# Side chains at a nanobody interface

The target is a DUF4272 domain-containing protein from Actinocatenispora.

Target sequence: MDGSILDRMALAPDPTEVRRGTLDELSRLGVRLPPPQYPLIWDPGDRVAIRPRRDLACRAAILTVLLAVHDGLPRRGAMRWLRDARLLDRVSRREWRFIAGRVGDPALVDLQRDAAHGLVWMLGLADDLDPLLPRSDRLDVLLPDPWADPAAFDGWLNRLPGPRRDPADAAALLDLYCCLDWAYQEGERHGDPAPGPVPPVAIGARRWALEWAVVLRGPYHGDPPDWDDVDLSV

Starting nanobody, numbered sequentially along the chain: QWQLVESGGGLVQAGGSLRLSCTASGFTISDYRMGWYRQTAGNEREWVAFIRRGGRLAYADSVKGRFTISRDNAKNTVYLQMNSLKPEDTAVYYCAAQPADGTSANHWGQGTPVTVSS

Folding the sequences together gives this model.
């Protein structure tokens, strides 16, 4: 056990108690509730952590570069920024295809704004990840600037808040977003009115970030996924 | 086009074991959450076990410790090893596949009956 990952991981909160809170919130929102046997995301006794701060920060910086390319940053400049910030080895396969000029889906890149909001919430840079509120319009202030000198990335890393989110709070928010993702898709399938201004695909993007960042350990958990391999199935 | 075919059901005495298999054709199970459900007469289908693409396993409380889900991606097959069977496990068992993107309905198999006698 090098690194003592288990020693750094906390006991996950009671998944049934967390689910009860999630269902209360869904009821308050007026959305459909999952059936009573909807699977729990973790088991009693499992452990939870949030990915290391550097991993979250590097992930958020890469998303920022993707968004800048989507918004007009030249691809060669993006690759140079990533190289000089020493982020190239963390770029996912799909992200490489988009940045390198291969065909990607621009609509999926824009949804990374909602994933980035999830990451900055976990880093302690945003106060909430409220499902009724649009993604923050201040992400460009909270994130590194890919139009600027990549040396500023190290400065940004050094200014990150010391305490991250409590892993128990992140796990509870993950449970909420898993059930919301189901509820929003189910409502759309039945023609229900939208519960608020955040569309179902944006809820899914926020859930993507939470699924990636919240690491669960126990006898029935596999390895944490790579960014492209996040699993949004129930 | 796509298909899930269950096999391995049958009659077994309480305390015995069965291994169910579900072979997929027309799609690759490694891109899917694979699972087993069961249904008794007069009741709704209930989930039994799942294996997510990333390796998360989940079991219903009534089977945890007795049943094991696994998959063999090379054979495009998912398994349910059922040990220490009880009469309460008597049901039709269905294989299910859900895409990992979470936006599609399950693909269902035809079911395989399991009867556990006392």
């Amino acid at each position: 056990m090098d690194g003592s990952i288990l020693d750094r991981m906390a006991l996950a909160p009671d998944p049934t108690e967390v689910r009860r809170g999630t269902l209360d919130e869904l009821s308050r929102l007026g959305v459909r509730l999952p059936p009573p046997q909807y699977p729990l995301i973790w088991d009693p006794g499992d452990r939870v952590a949030i990915r290391p701060r550097r991993d979250l920060a590097c992930r958020a910086a890469i998303l920022t570069v993707l968004l800048a390319v989507h918004d007009g940053l030249p691809r060669r400049g993006a690759m140079r920024w990533l190289r000089d910030a020493r982020l190239l080895d963390r770029v996912s396969r799909r992200e490489w295809r988009f940045i390198a000029g291969r065909v990607g889906d621009p609509a999926l890149v824009d949804l990374q704004r909602d994933a980035a909001h999830g990451l900055v919430w976990m880093l302690g840079l945003a106060d909430d990840l409220d499902p009724l509120l649009p993604r923050s319009d201040r992400l460009d202030v909270l994130l590194p600037d890919p139009w600027a000198d990549p040396a500023a990335f190290d400065g940004w890393l050094n200014r990150l808040p010391g305490p991250r989110r409590d892993p128990a709070d992140a796990a509870a928010l993950l449970d909420l977003y898993c059930c919301l993702d189901w509820a929003y898709q189910e409502g759309e399938r039945h023609g229900d009115p939208a519960p608020g201004p955040v569309p179902p695909v944006a809820i899914g993007a926020r859930r993507w970030a939470l699924e990636w960042a919240v690491v669960l350990r126990g006898p029935y958990h596999g390895d944490p996924p790579d960014w492209d391999d996040v699993d949004l199935s129930v | 086009q796509w298909q899930l075919v269950e096999s391995g059901g049958g009659l077994v005495q309480a305390g015995g074991s069965l291994r169910l298999s579900c072979t997929a054709s027309g799609f690759t199970i490694s891109d899917y959450r694979m699972g087993w459900y069961r249904q008794t007469a007069g009741n709704e289908r209930e989930w039994v076990a799942f294996i997510r693409r990333g390796g998360r396993l989940a079991y219903a409380d009534s089977v945890k410790g007795r049943f094991t889900i696994s998959r063999d991606n090379a054979k495009n097959t998912v398994y349910l090893q059922m040990n220490s069977l009880k009469p309460e496990d008597t049901a039709v068992y269905y294989c299910a596949a859900q895409p990992a993107d979470g936006t599609s309905a399950n693909h269902w198999g035809q079911g395989t009956p399991v009867t556990v006698s006392s």

Every structure and binding outcome here is a prediction from a modelled interface, not a measurement.

## CDR1 and CDR3 at the target's tail

The first mutant combines R33→W, A100→V and G102→Q. In the starting binder, our incumbent, R33 rests against target S233, A100 makes backbone hydrogen bonds with target L232 and S233, and G102 grazes target Q185, L232 and S233. With these replacements, the binder likely ranks far below the incumbent. It cannot be placed reliably on the target. Added bulk may crowd the target's C-terminal tail, but no single replacement can be blamed.

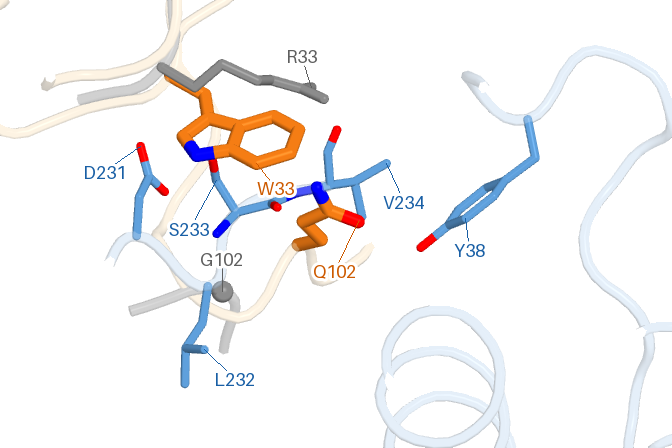
R33→W and G102→Q are overlaid on the incumbent's pose near target D231 to V234, with old side chains gray, new ones orange and target residues blue. The close-ups each come from a single predicted structure, whose polar contacts are dashed; the discussion ignores those that don't recur across predictions.

## CDR2 and its surroundings

G54→N adds a side chain to a glycine in light contact with target G222, D223 and D231. It is expected to leave binding about as is. The asparagine skims the same residues, while binder K64 loses its packing against target Y220. The position seems to offer room but no useful partner, and the incumbent stays.

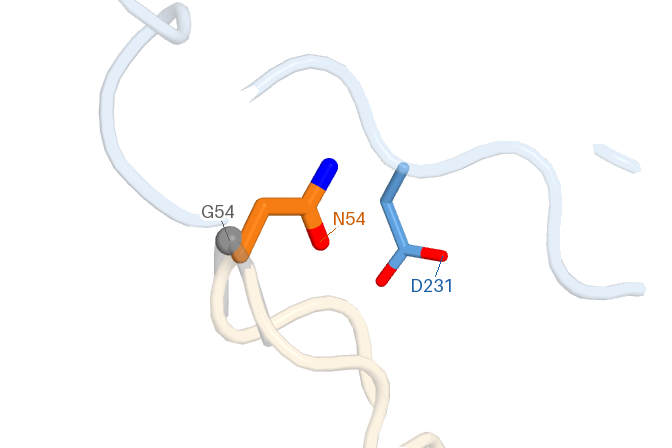
G54→N is shown beside target D231.

Next come F50→M, G55→S and R56→K. Binder F50 lies against target P39, and G55 brushes target Y220 to G222. Binder R56 hydrogen-bonds to target H221 and the backbone of L40 and I41, packs against target W42 and H221, and forms a salt bridge with target D43. In the prediction, the combination greatly weakens binding. No dependable binding geometry emerges. Lysine keeps the charge but may not reproduce the hydrogen bonds of arginine's broad guanidinium group, although the other replacements could also be responsible.

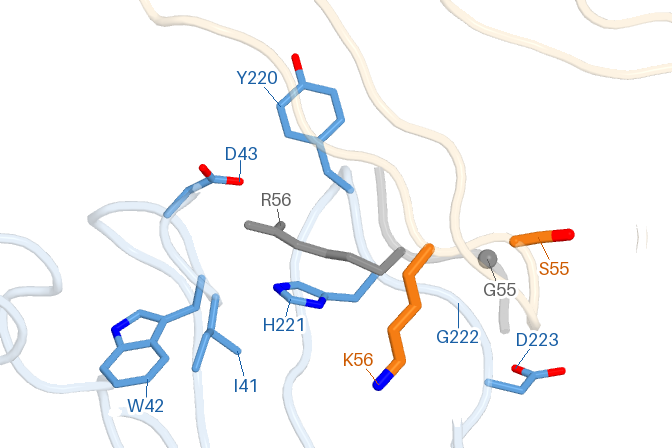
R56→K and G55→S are overlaid on the incumbent's pose near target I41 to D43 and Y220 to D223.

Another mutant carries R52→H, R56→V and A100→N. Binder R52 forms salt bridges with target E211 and D231, packs against D231 and bonds to its backbone, all near the like charge of target R207. Binder R56 spans target D43 and H221, and A100 pairs with the tail's backbone. This variant is likely to bind far less avidly than the incumbent. Its placement is uncertain. Removing arginines that face acidic residues is a plausible cause, though their effects are not separated from the CDR3 change.

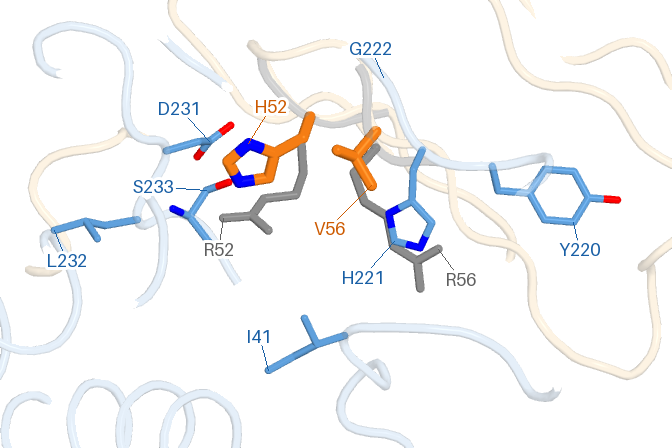
R52→H and R56→V are overlaid on the incumbent's pose near target I41, H221 and D231.

G55→Y, R56→L and D101→V alter the glycine beside target G222, the arginine paired with target D43, and a CDR3 aspartate that just reaches target L232. As long as all three are included, the binder is predicted to underperform the incumbent by a wide margin. There is no trustworthy complex to inspect. Leucine cannot supply arginine's polar contacts, and tyrosine may crowd the neighbouring target loop, but either explanation is an inference.

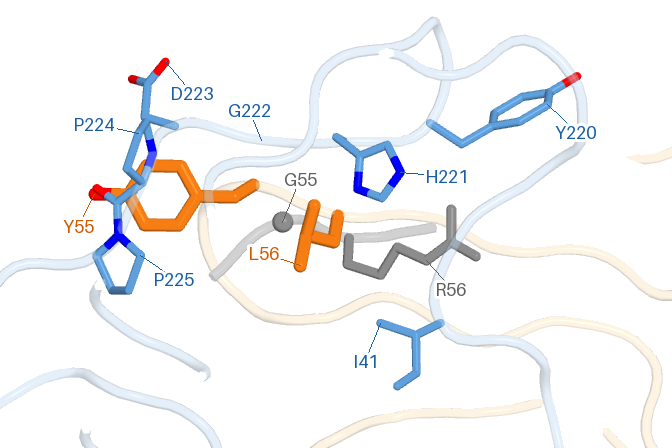
R56→L and G55→Y are overlaid on the incumbent's pose near target I41 and Y220 to P225.

## Around target L232 and S233

R33→F changes only the CDR1 arginine that leans on target S233. Applied to this binder, it yields a much looser predicted binder. The mutant finds no convincing position on the target, which suggests that a rigid aromatic ring fits here less well than a flexible, polar side chain.

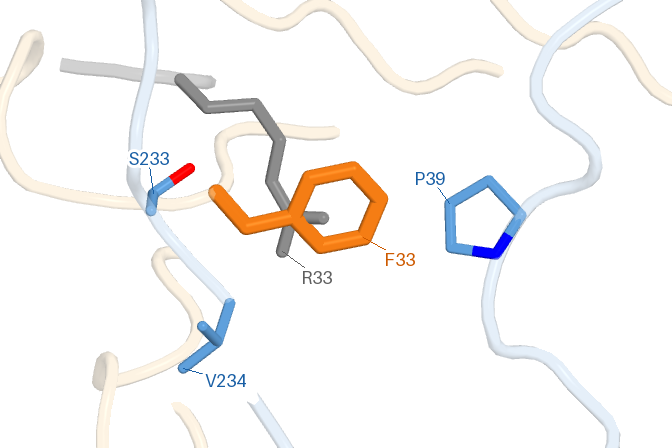
R33→F is shown with target P39, S233 and V234.

G102→T replaces the CDR3 glycine lying at the edge of target Q185, L232 and S233. With this replacement, the binder likely ranks far below the incumbent. Its contacts cannot be assigned with confidence. A branched side chain may not fit, or the loop may need a backbone shape that glycine adopts more easily. A residue with little contact can still matter.

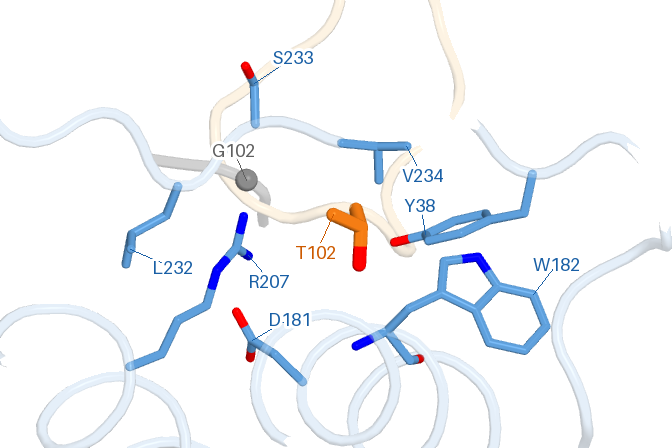
G102→T is overlaid on the incumbent's pose near target W182, R207, L232 and S233.

R33→A trims the side chain resting on target S233 to a methyl group. It is expected to improve binding. Alanine only grazes target D231 and S233. Binder R52 gains a hydrogen bond to the backbone of target V234 but loses its salt bridge with D231, and binder A100 loses its backbone bond to target S233. The small residue may let the tail settle differently, in a way that phenylalanine does not. This mutant becomes the incumbent.

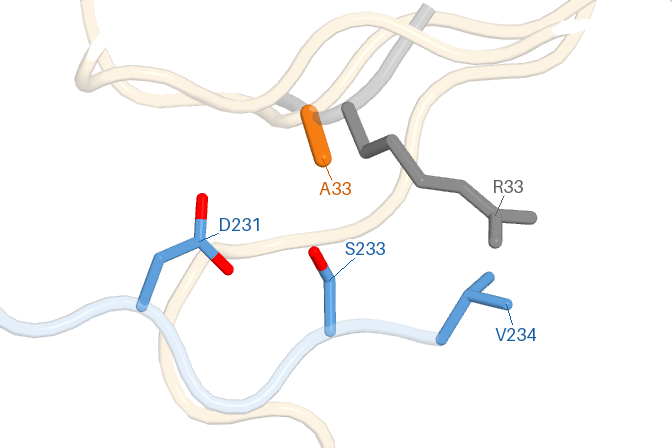
R33→A is shown with target D231, S233 and V234.

On this background, D101→I puts a hydrophobic residue in place of the aspartate that brushes target L232. The replacement sharply weakens predicted binding. Isoleucine makes similarly faint contact with L232. Binder G54 gains a backbone hydrogen bond to target D231, but binder Q98 loses both its packing against target S233 and its bond to the backbone of V234. The cost may therefore be indirect, arising from how CDR3 sits in this particular background.

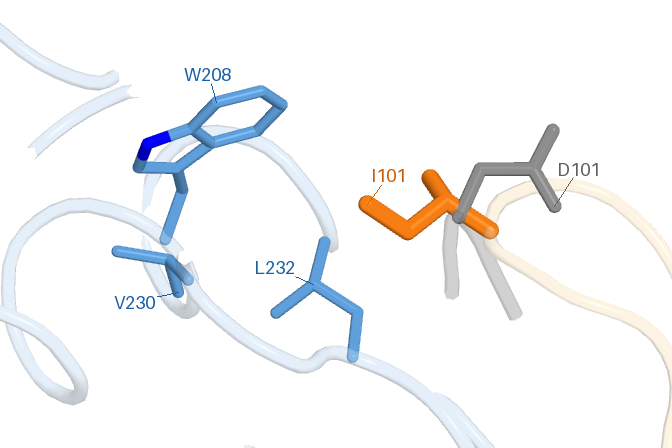
D101→I is shown with target W208, V230 and L232.

## Along the target from Y220 to V234

R56→K, P99→S and A100→Y come together. In the current incumbent, R56 packs against target H221, P99 skims target S233, and A100 rests on target D231 while pairing with the backbone of L232. The variant is likely to bind far less avidly than the incumbent. No reliable arrangement is found. Tyrosine may be too large, serine may loosen the loop, or lysine may substitute poorly for arginine; this mutant cannot distinguish among them.

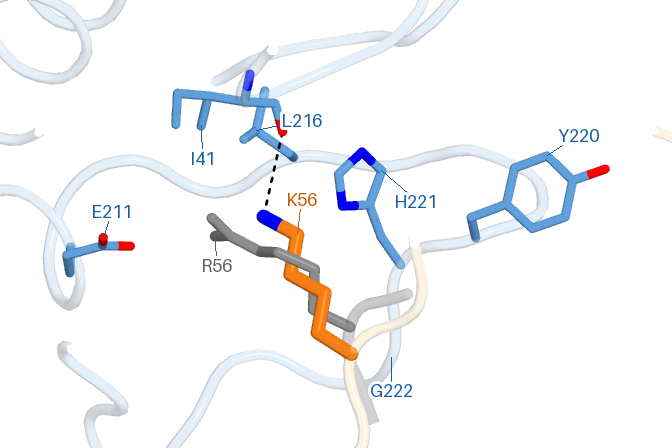
R56→K is shown with target I41, E211, Y220 and H221.

A100→G removes the methyl group that meets target D231. As long as it is included, the binder is expected to underperform the incumbent. The backbone bond to target L232 survives and binder Q98 gains packing against target V234, but the contact between position 100 and target D231 disappears. Alanine probably contributes both a snug fit and some restraint on the loop.

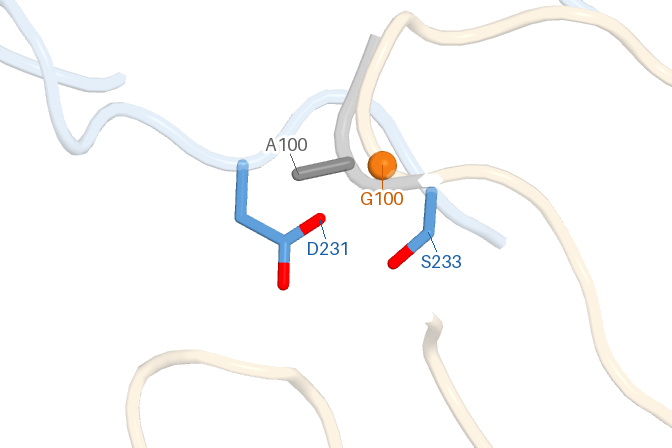
A100→G is shown with target D231 and S233.

F50→L, R53→L and Y59→H all fall in CDR2. Binder F50 contacts target P39 and V234, and Y59 lies against target Y220. Binder R53 packs against target D229 and hydrogen-bonds to the backbone of D229 and V230, while its own backbone bonds to target D231. Applied together, these replacements yield a far looser binder in the prediction. The complex is too uncertain to read. Lost aromatic packing and lost arginine hydrogen bonds are both possible causes.

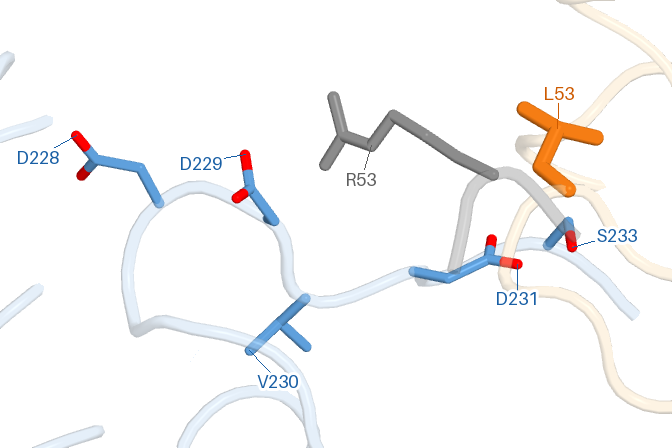
R53→L is shown with target D228 to D231 and S233.

The next mutant combines A33→R, R52→K and D101→I. Binder A33 lightly touches target D231 and S233, as D101 does target L232. Binder R52 forms a salt bridge with target E211, packs against D231, and bonds to the target backbone at D231, S233 and V234. With these replacements, the binder likely ranks above the incumbent.

The restored R33 packs against target S233 and now bonds to the backbone of V234. Binder K52 stays against target D231 and near R207, without arginine's salt bridge or hydrogen bonds, and binder I101 grazes target R94 and V230. Elsewhere in the binder, R53 gains packing against target D231, A100 recovers its backbone bond to target S233, and F50 loses contact with target V234.

Taken alone, D101→I fares poorly, and A33→R reverses a favorable step, so the effects appear to depend on context. Perhaps lysine leaves room for R33 to reach the tail's backbone, but no mutant isolates R52→K. All three replacements pass into the new incumbent.

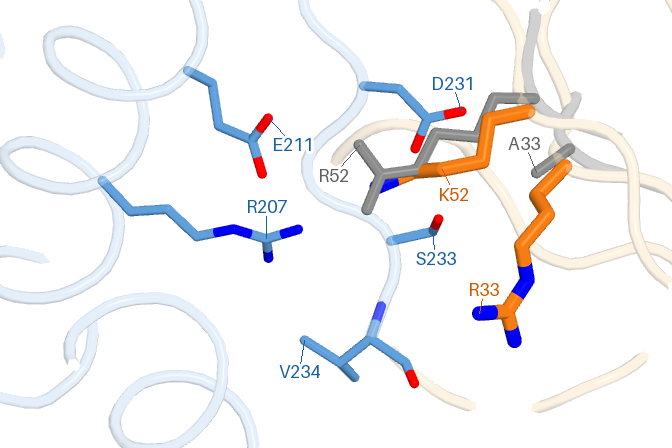
R52→K and A33→R are shown with target R207, E211, D231, S233 and V234.

K52→S shortens and neutralizes the side chain lying against target D231 and near target R207. It is expected to weaken binding greatly. The mutant has no well-defined placement. Any relief from repulsion by R207 seems outweighed by the loss of reach and positive charge beside D231. The incumbent stays.

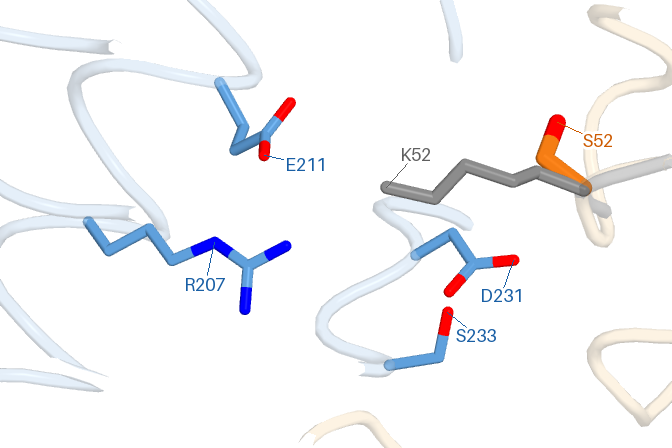
K52→S is overlaid on the incumbent's pose near target R207, E211, D231 and S233.

## The whole interface

The best design in the series is the A33→R, R52→K, D101→I mutant. Because position 33 returns to arginine, it differs from the start only by R52→K and D101→I. It is predicted to bind far better than the start, with moderate confidence in the modelled interface.

Final sequence: QWQLVESGGGLVQAGGSLRLSCTASGFTISDYRMGWYRQTAGNEREWVAFIKRGGRLAYADSVKGRFTISRDNAKNTVYLQMNSLKPEDTAVYYCAAQPAIGTSANHWGQGTPVTVSS

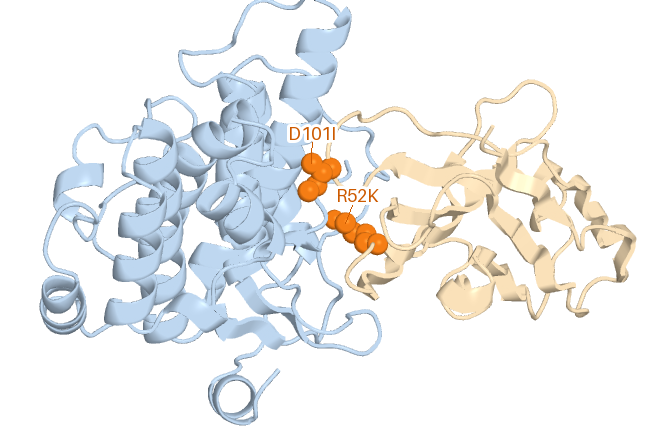
The final complex shows the target in pale blue and the binder in pale orange, with the side chains from R52→K and D101→I as orange spheres.

The predictions favor a binder that holds the target's tail, D229 to V234, through backbone hydrogen bonds and long, positive side chains. On the binder, that means lysine or arginine at 52, arginine at 53, glutamine at 98 and a compact alanine at 100. Binder positions 33, 52 and 101 are best chosen together: alanine at 33 and aspartate at 101 suit R52, while the top-ranked combination is R33, K52 and I101.

Beyond the tail, binder R56 reaches target L40 to D43 and H221, and binder K64 also pairs with target D43. The binder's aromatic W47 and F50 cover target P39, while its L57 and Y59 meet target Y220. Support for keeping these comes from modelled contacts and, for positions 50, 56 and 59, from combined replacements only. The predictions disfavor an aromatic ring at binder position 33, serine at 52, glycine at 100 and threonine in place of the glycine at 102.